Scientist: The target is a head-closure protein from an unclassified Caudoviricetes phage, possibly a single domain: MGNLYTSSFTVWPAGVTDPNYGDIIYNAPTVFKGLFRQGGNLKLTDPKGQEFLPTSTFWSNLEVIAGELFTPNNGDLILRGDHRSADNPASLGAQQIRGQTIEDNSMFGEPVDYIFGTK

The starting design is an 88-residue minibinder: MSVEDLSPEELLKLASKIKSPDLRLVRENGHTFWVATDDGKEYRQPVVQPGHEDISEEDIEKRIKLLIAKNPRFRKHFLKVLDKKLNQ

Backbone model:
């Protein structure tokens, strides 16, 4: 696909809470090539099985700009832009992925679209 | 039994005995990372961030064990480097 995904976003795999200090120990992030959209009418399903209309969606074929390739999942932190050096994604306003889907609309072997949504 | 079957305590103990520059704790300007290096490529796992610099050495070790147990990405890099060093 002549790469429609001309922007970027950053995903931090879900962190681990230190039970003694209560802070979150974050992962090293991955920067993906993709597209950010606000609003729209795409419904996603959260981990409890409830449909919701995300406030933001992030679209990608998971092409990595920086970091290690992985498939983002619910609970991972996501933020528009390239934040590969950020120490504390929550302080930057990164939000948890609350739902996701795969759209395989390609008729001729095009890459799979991953869509991640925040509430 | 492979390194994958060892407990986080056993794994950290082995890593500490090896004392390799490729698998070690690094402290920089209030940040603390565990670094795992394979073929010159560093994976730098944050352990302590600025604002928490008074964490004890004992609690840093507890964090590393917690990360080995609960952070799959860190565990993968840690085990790969550790296994490689144990077979030298």
């Amino acid at each position: 696909m002549g790469n429609l995904y001309t922007s970027s976003f950053t995903v931090w795999p879900a962190g681990v809470t230190d039970p003694n200090y209560g802070d979150i120990i974050y992962n090293a992030p991955t920067v993906f090539k993709g597209l950010f959209r606000q609003g729209g009418n795409l419904k996603l399903t959260d981990p409890k099985g409830q449909e919701f209309l995300p406030t933001s969606t992030f679209w990608s074929n998971l092409e990595v700009i920086a970091g290690e390739l992985f498939t983002p999942n619910n609970g991972d932190l996501i933020l528009r832009g390239d934040h590969r050096s950020a120490d504390n994604p929550a302080s930057l306003g990164a939000q948890q992925i609350r739902g996701q889907t795969i759209e395989d609309n390609s008729m001729f072997g095009e890459p799979v679209d991953y869509i991640f949504g925040t509430k | 039994m492979s390194v994958e079957d060892l407990s986080p305590e056993e794994l950290l103990k082995l890593a500490s005995k090896i004392k390799s520059p490729d698998l070690r704790l690094v402290r920089e300007n209030g940040h603390t990372f565990w670094v795992a290096t394979d073929d010159g490529k560093e994976y730098r796992q944050p352990v302590v961030q600025p604002g928490h610099e008074d964490i004890s050495e004992e609690d840093i070790e507890k964090r590393i064990k917690l990360l080995i147990a609960k952070n799959p990405r860190f565990r993968k890099h840690f085990l790969k480097v550790l296994d490689k060093k144990l077979n030298q």

Where do they meet?

Colleague: The binder's second helix lies against target residues Val16, Asp18, Tyr21, Asp23 and Ile25. Its third helix reaches Glu68, and its strands approach Tyr26, Ala28 and Asp87. All structures and outcomes here are computed, with each effect reflecting a predicted interface's score and none confirmed by experiment.

Scientist: What does R63S do? Binder Arg63 forms salt bridges with target Asp18 and Asp23 and rests against Ile25.

Colleague: The mutant is predicted to bind far more weakly, with no reliable placement on the target. Serine probably lacks both the reach and the charge for those aspartates.

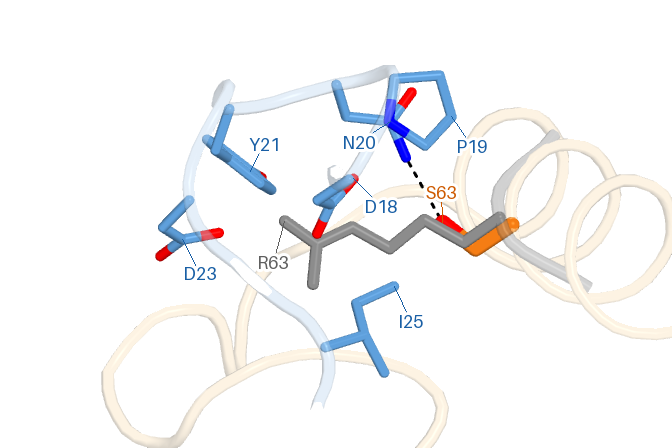
R63S near target Asp18, Asp23 and Ile25, with the old side chain gray, the new one orange and target residues blue. Each close-up shows one of several predicted models, with close polar atoms joined by dashes; a bond that most other predictions lack is treated as absent in the text.

Scientist: And L66M with K76P? Binder Leu66 touches target Val16, while Lys76 pairs with target Glu68.

Colleague: That is inferior by the score, and its position is uncertain. Proline may disrupt the third helix, or methionine may fit Val16 less well.

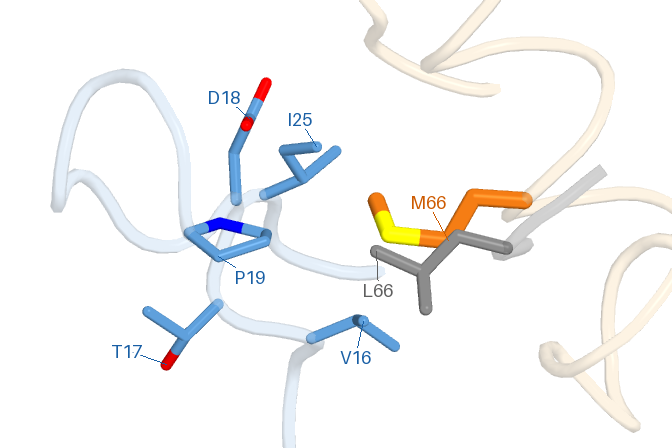
L66M near target Val16 and Asp18.

Scientist: What about R44W with L67F? Binder Arg44 grazes target Ala28, and Leu67 contacts Val16 and Ile25.

Colleague: Predicted binding is much weaker, without a dependable arrangement. Either aromatic ring could cause crowding, but their effects can't be separated.

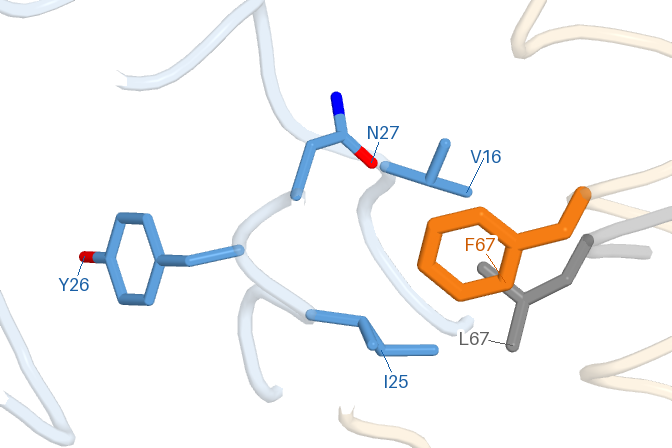
L67F near target Val16 and Ile25.

Scientist: Suppose we combine I55F and R63Y, changing the binder's contacts with target Tyr21 and the aspartates.

Colleague: The mutant is far inferior by the score and has no clear docking position. Losing Arg63's salt bridges is a plausible cause, though Phe55 may contribute.

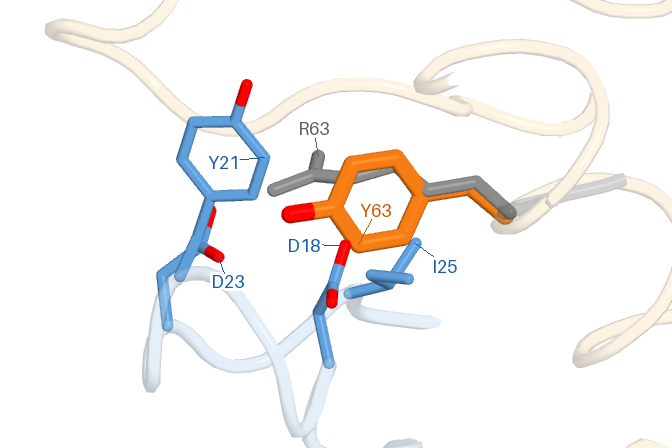
R63Y, overlaid on the parent's pose, near target Asp18 and Asp23.

Scientist: K76E reverses the binder charge facing target Glu68. What follows?

Colleague: The score is essentially unchanged, so the parent sequence stays. Glu76 makes no lasting target contact, suggesting that the salt bridge is dispensable.

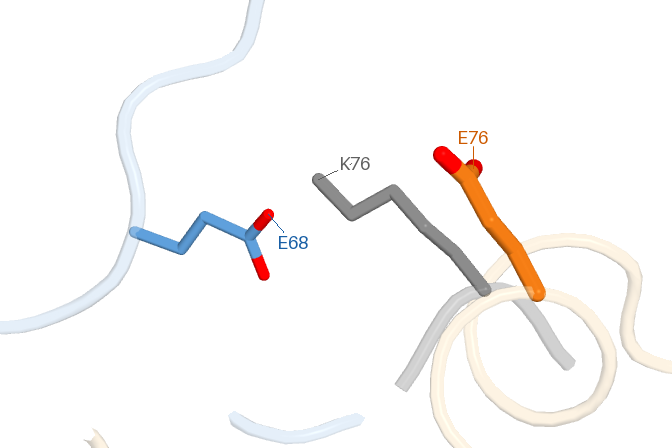
K76E near target Glu68.

Scientist: How about R73N? Binder Arg73 lies against target Pro13 and Phe70, hydrogen-bonds to Thr30 and the backbones of Ala28 and Glu68, and forms a salt bridge with Glu68.

Colleague: It is predicted to bind more weakly, and its placement is doubtful. Neutral asparagine is probably too short to span that network.

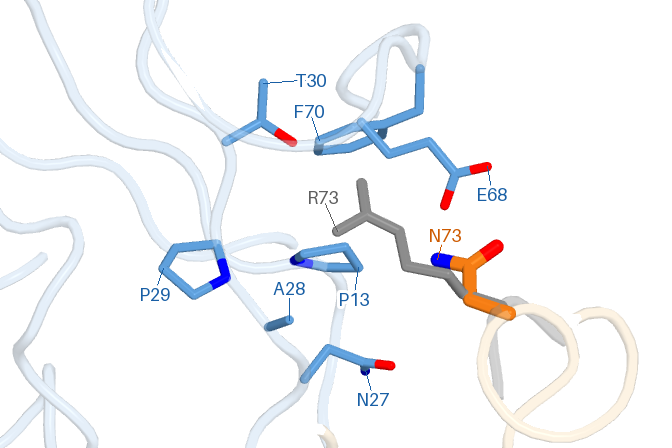
R73N near target Pro13, Ala28, Thr30, Glu68 and Phe70.

Scientist: And R73E together with Y43V, where the binder's tyrosine leans on target Ala28?

Colleague: Inferior by the score, with the geometry unresolved. Glutamate might repel Glu68 and valine might fall short of Ala28, but neither mutation is isolated.

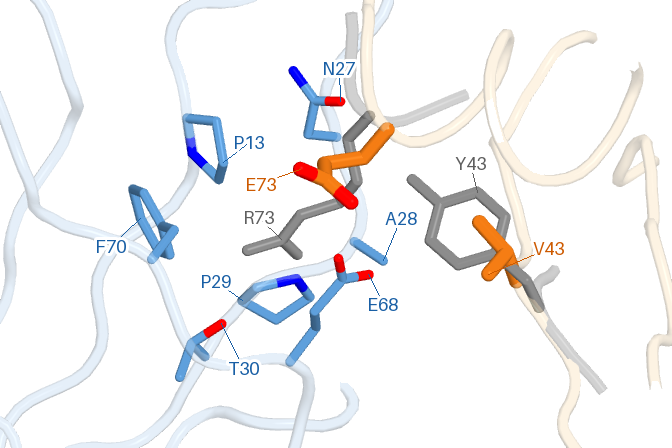
R73E and Y43V, overlaid on the parent's pose, near target Ala28 and Glu68.

Scientist: What does L66Y make of the binder's contact with target Val16?

Colleague: The mutant is expected to bind more weakly, and no trustworthy pose emerges. Leucine's compact, branched shape may suit that spot better than either tyrosine or methionine.

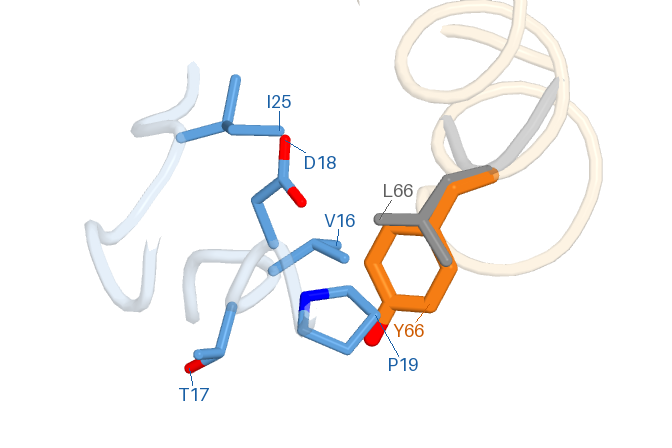
L66Y, overlaid on the parent's pose, near target Val16 and Asp18.

Scientist: And V47T, where the binder's valine just brushes target Ile25?

Colleague: It scores about level with the parent sequence and isn't kept. Threonine, similar in size, brushes Ile25 too. Binder Pro46 and Gln49 gain contacts with target Asp87 and Asn88, respectively, without evident benefit.

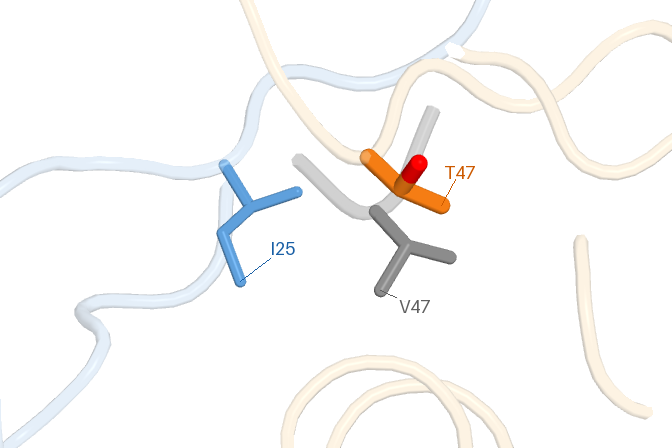
V47T near target Ile25.

Scientist: What if R73V puts a small hydrophobic group into the arginine's network around target Glu68?

Colleague: Predicted binding is weaker, and the binder can't be placed with confidence. Valine offers no charge or side-chain hydrogen bonds, which this site seems to need.

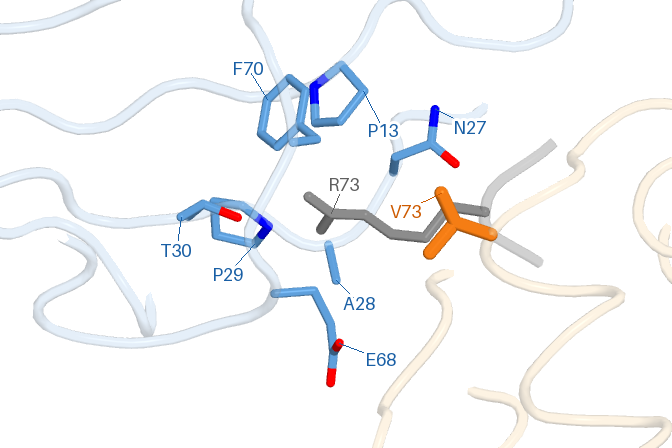
R73V near target Pro13, Thr30 and Glu68.

Scientist: Then R73W at that same site, with K62E, whose lysine only skims target Asn20?

Colleague: That pair is far inferior by the score, with no settled pose. Tryptophan probably can't reproduce arginine's polar contacts, and Glu62 adds negative charge to a helix facing target aspartates. Either could matter.

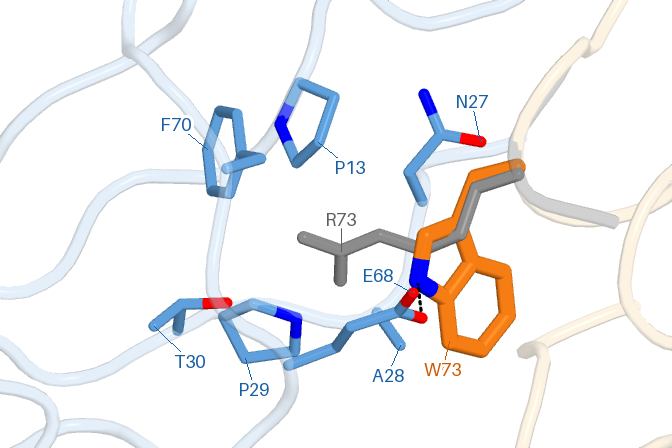
R73W near target Pro13, Glu68 and Phe70.

Scientist: What about N71F? Asn71, in a binder loop, hydrogen-bonds to target Asn27.

Colleague: This mutant is predicted to bind far more tightly and becomes the parent sequence. Phe71 nestles against target Gly15, Val16, Tyr26 and Asn27, probably burying enough surface to outweigh the lost hydrogen bond. Binder Pro46 and Gln49 also gain packing around target Asp87.

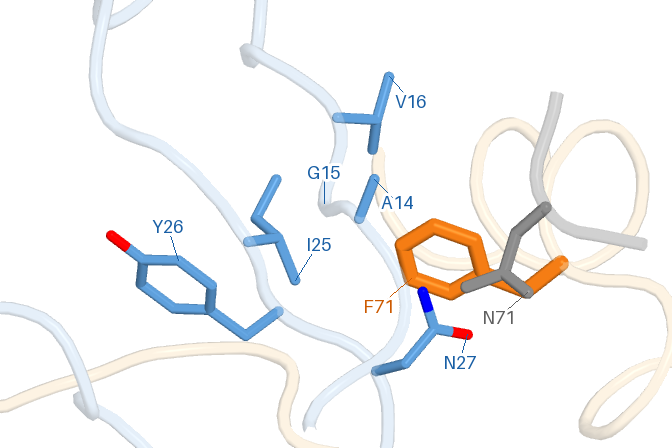
N71F near target Gly15, Val16, Tyr26 and Asn27.

Scientist: On that background, R63K keeps the positive charge facing target Asp18 and Asp23. How does it fare?

Colleague: It is far inferior by the score. Lysine retains the salt bridges and the Ile25 contact, though it packs less against Asp18, and small shifts elsewhere go both ways. The contacts don't explain so large a drop. Arginine's flat guanidinium group may supply a fit that charge alone cannot.

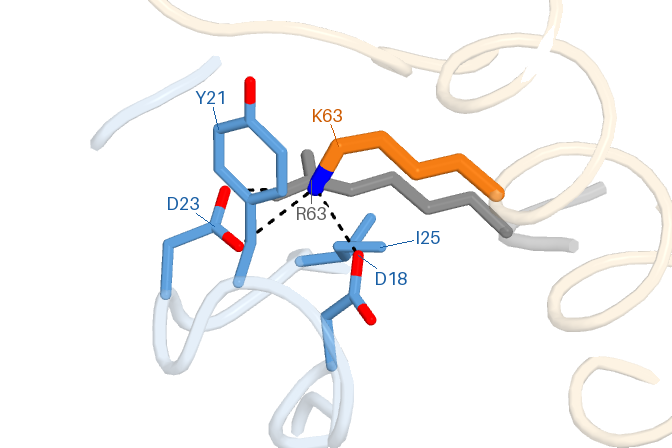
R63K near target Asp18, Asp23 and Ile25.

Scientist: And P46Q with H52R? Binder Pro46 touches target Asp87, and His52 touches Asp23.

Colleague: The mutant is superior by the score, so both mutations join the parent sequence. Gln46 hydrogen-bonds to the backbones of target Tyr26 and Asp87, which proline cannot do, and Arg52 lies against Tyr21. Binder Phe71 also reaches Ile25, while Gln49 loses some packing. The new hydrogen bonds plausibly help, but neither mutation can be credited alone.

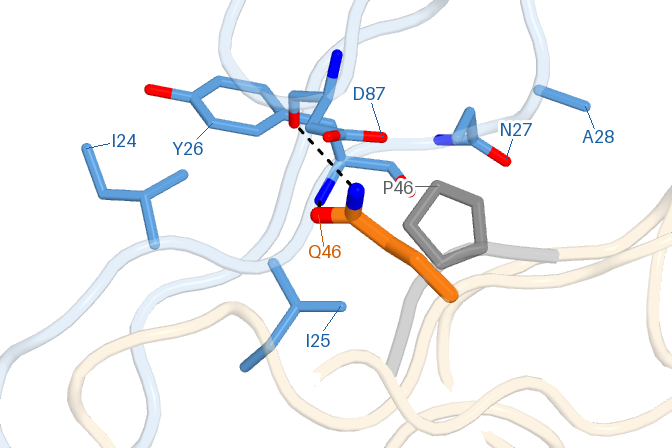
P46Q near target Tyr26 and Asp87.

Scientist: What about H31N with Q49A? Binder His31 hydrogen-bonds to target Asp87, and Gln49 to that residue's backbone.

Colleague: Together they are predicted to bind more weakly. Asn31 hardly reaches Asp87, Ala49 has no stable contact, and binder Gln46 loses its bond to Tyr26. A new salt bridge from binder Arg52 to target Asp23 is among gains that apparently don't make up for the looser hold on Asp87.

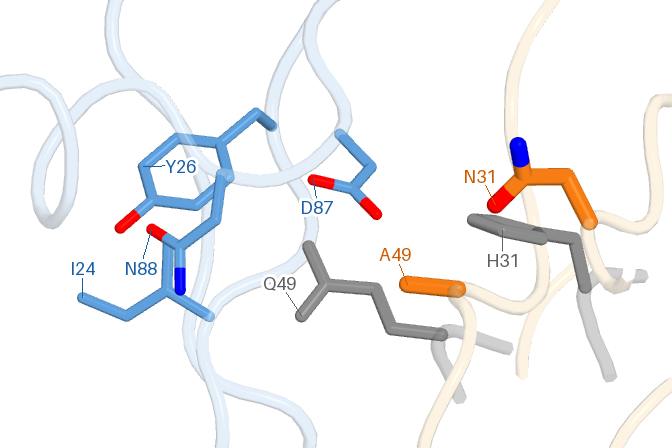
Q49A and H31N near target Asp87 and Asn88.

Scientist: And Q46F with L67Q? Binder Gln46 links the backbones of target Tyr26 and Asp87, while Leu67 sits against Ile25.

Colleague: Predicted binding is much weaker. Phe46 touches target Ala86 and Asp87 but gives up the hydrogen bonds, and binder Gln49 loses its own. Gln67 still meets Ile25, though a polar amide probably suits it poorly. The share of each is unknown.

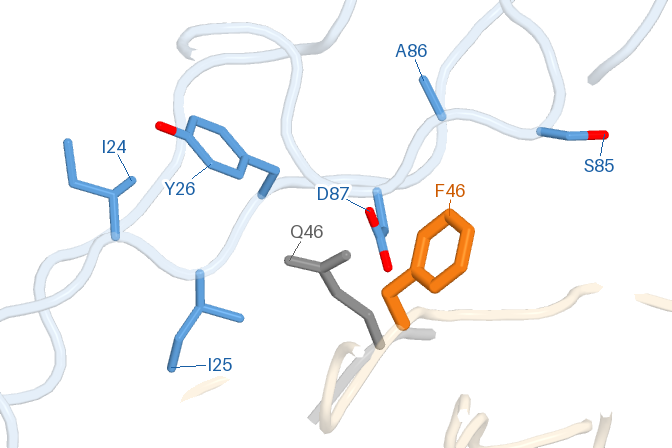
Q46F near target Tyr26, Ala86 and Asp87.

Scientist: Which design is best overall?

Colleague: The one carrying N71F, P46Q and H52R. It is predicted to bind far more tightly than the start, with a confidently modelled interface.

Its sequence is: MSVEDLSPEELLKLASKIKSPDLRLVRENGHTFWVATDDGKEYRQQVVQPGREDISEEDIEKRIKLLIAKFPRFRKHFLKVLDKKLNQ

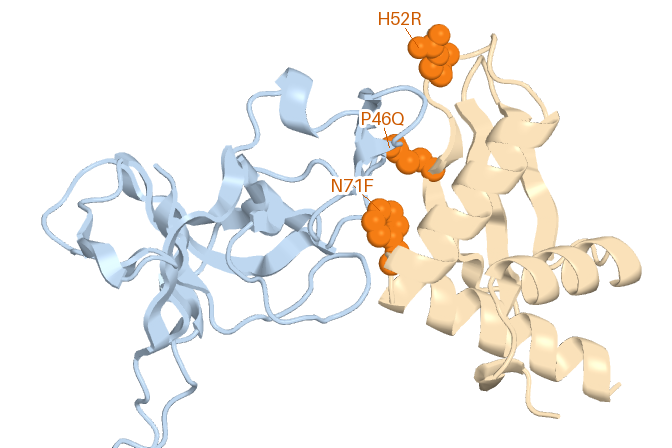
The final complex, with the target pale blue, the binder pale orange and side chains changed from the start as orange spheres.

Scientist: So what does this target want from a binder?

Colleague: The predictions favor phenylalanine at binder position 71, covering the target patch around Val16, Ile25 and Tyr26, with leucines at 66 and 67 beside it. They favor arginine at 63 for Asp18 and Asp23, where even lysine falls short, and arginine at 73 for Glu68 and the Ala28 backbone. Around Asp87 they favor hydrogen-bond donors, namely His31, Gln46 and Gln49, with Arg52 against target Tyr21, although that evidence comes from paired mutations.

Binder positions 47 and 76 tolerate threonine and glutamate, respectively. The predictions argue against replacing either key arginine, enlarging the leucines to aromatics, or stripping away the hydrogen bonds to Asp87.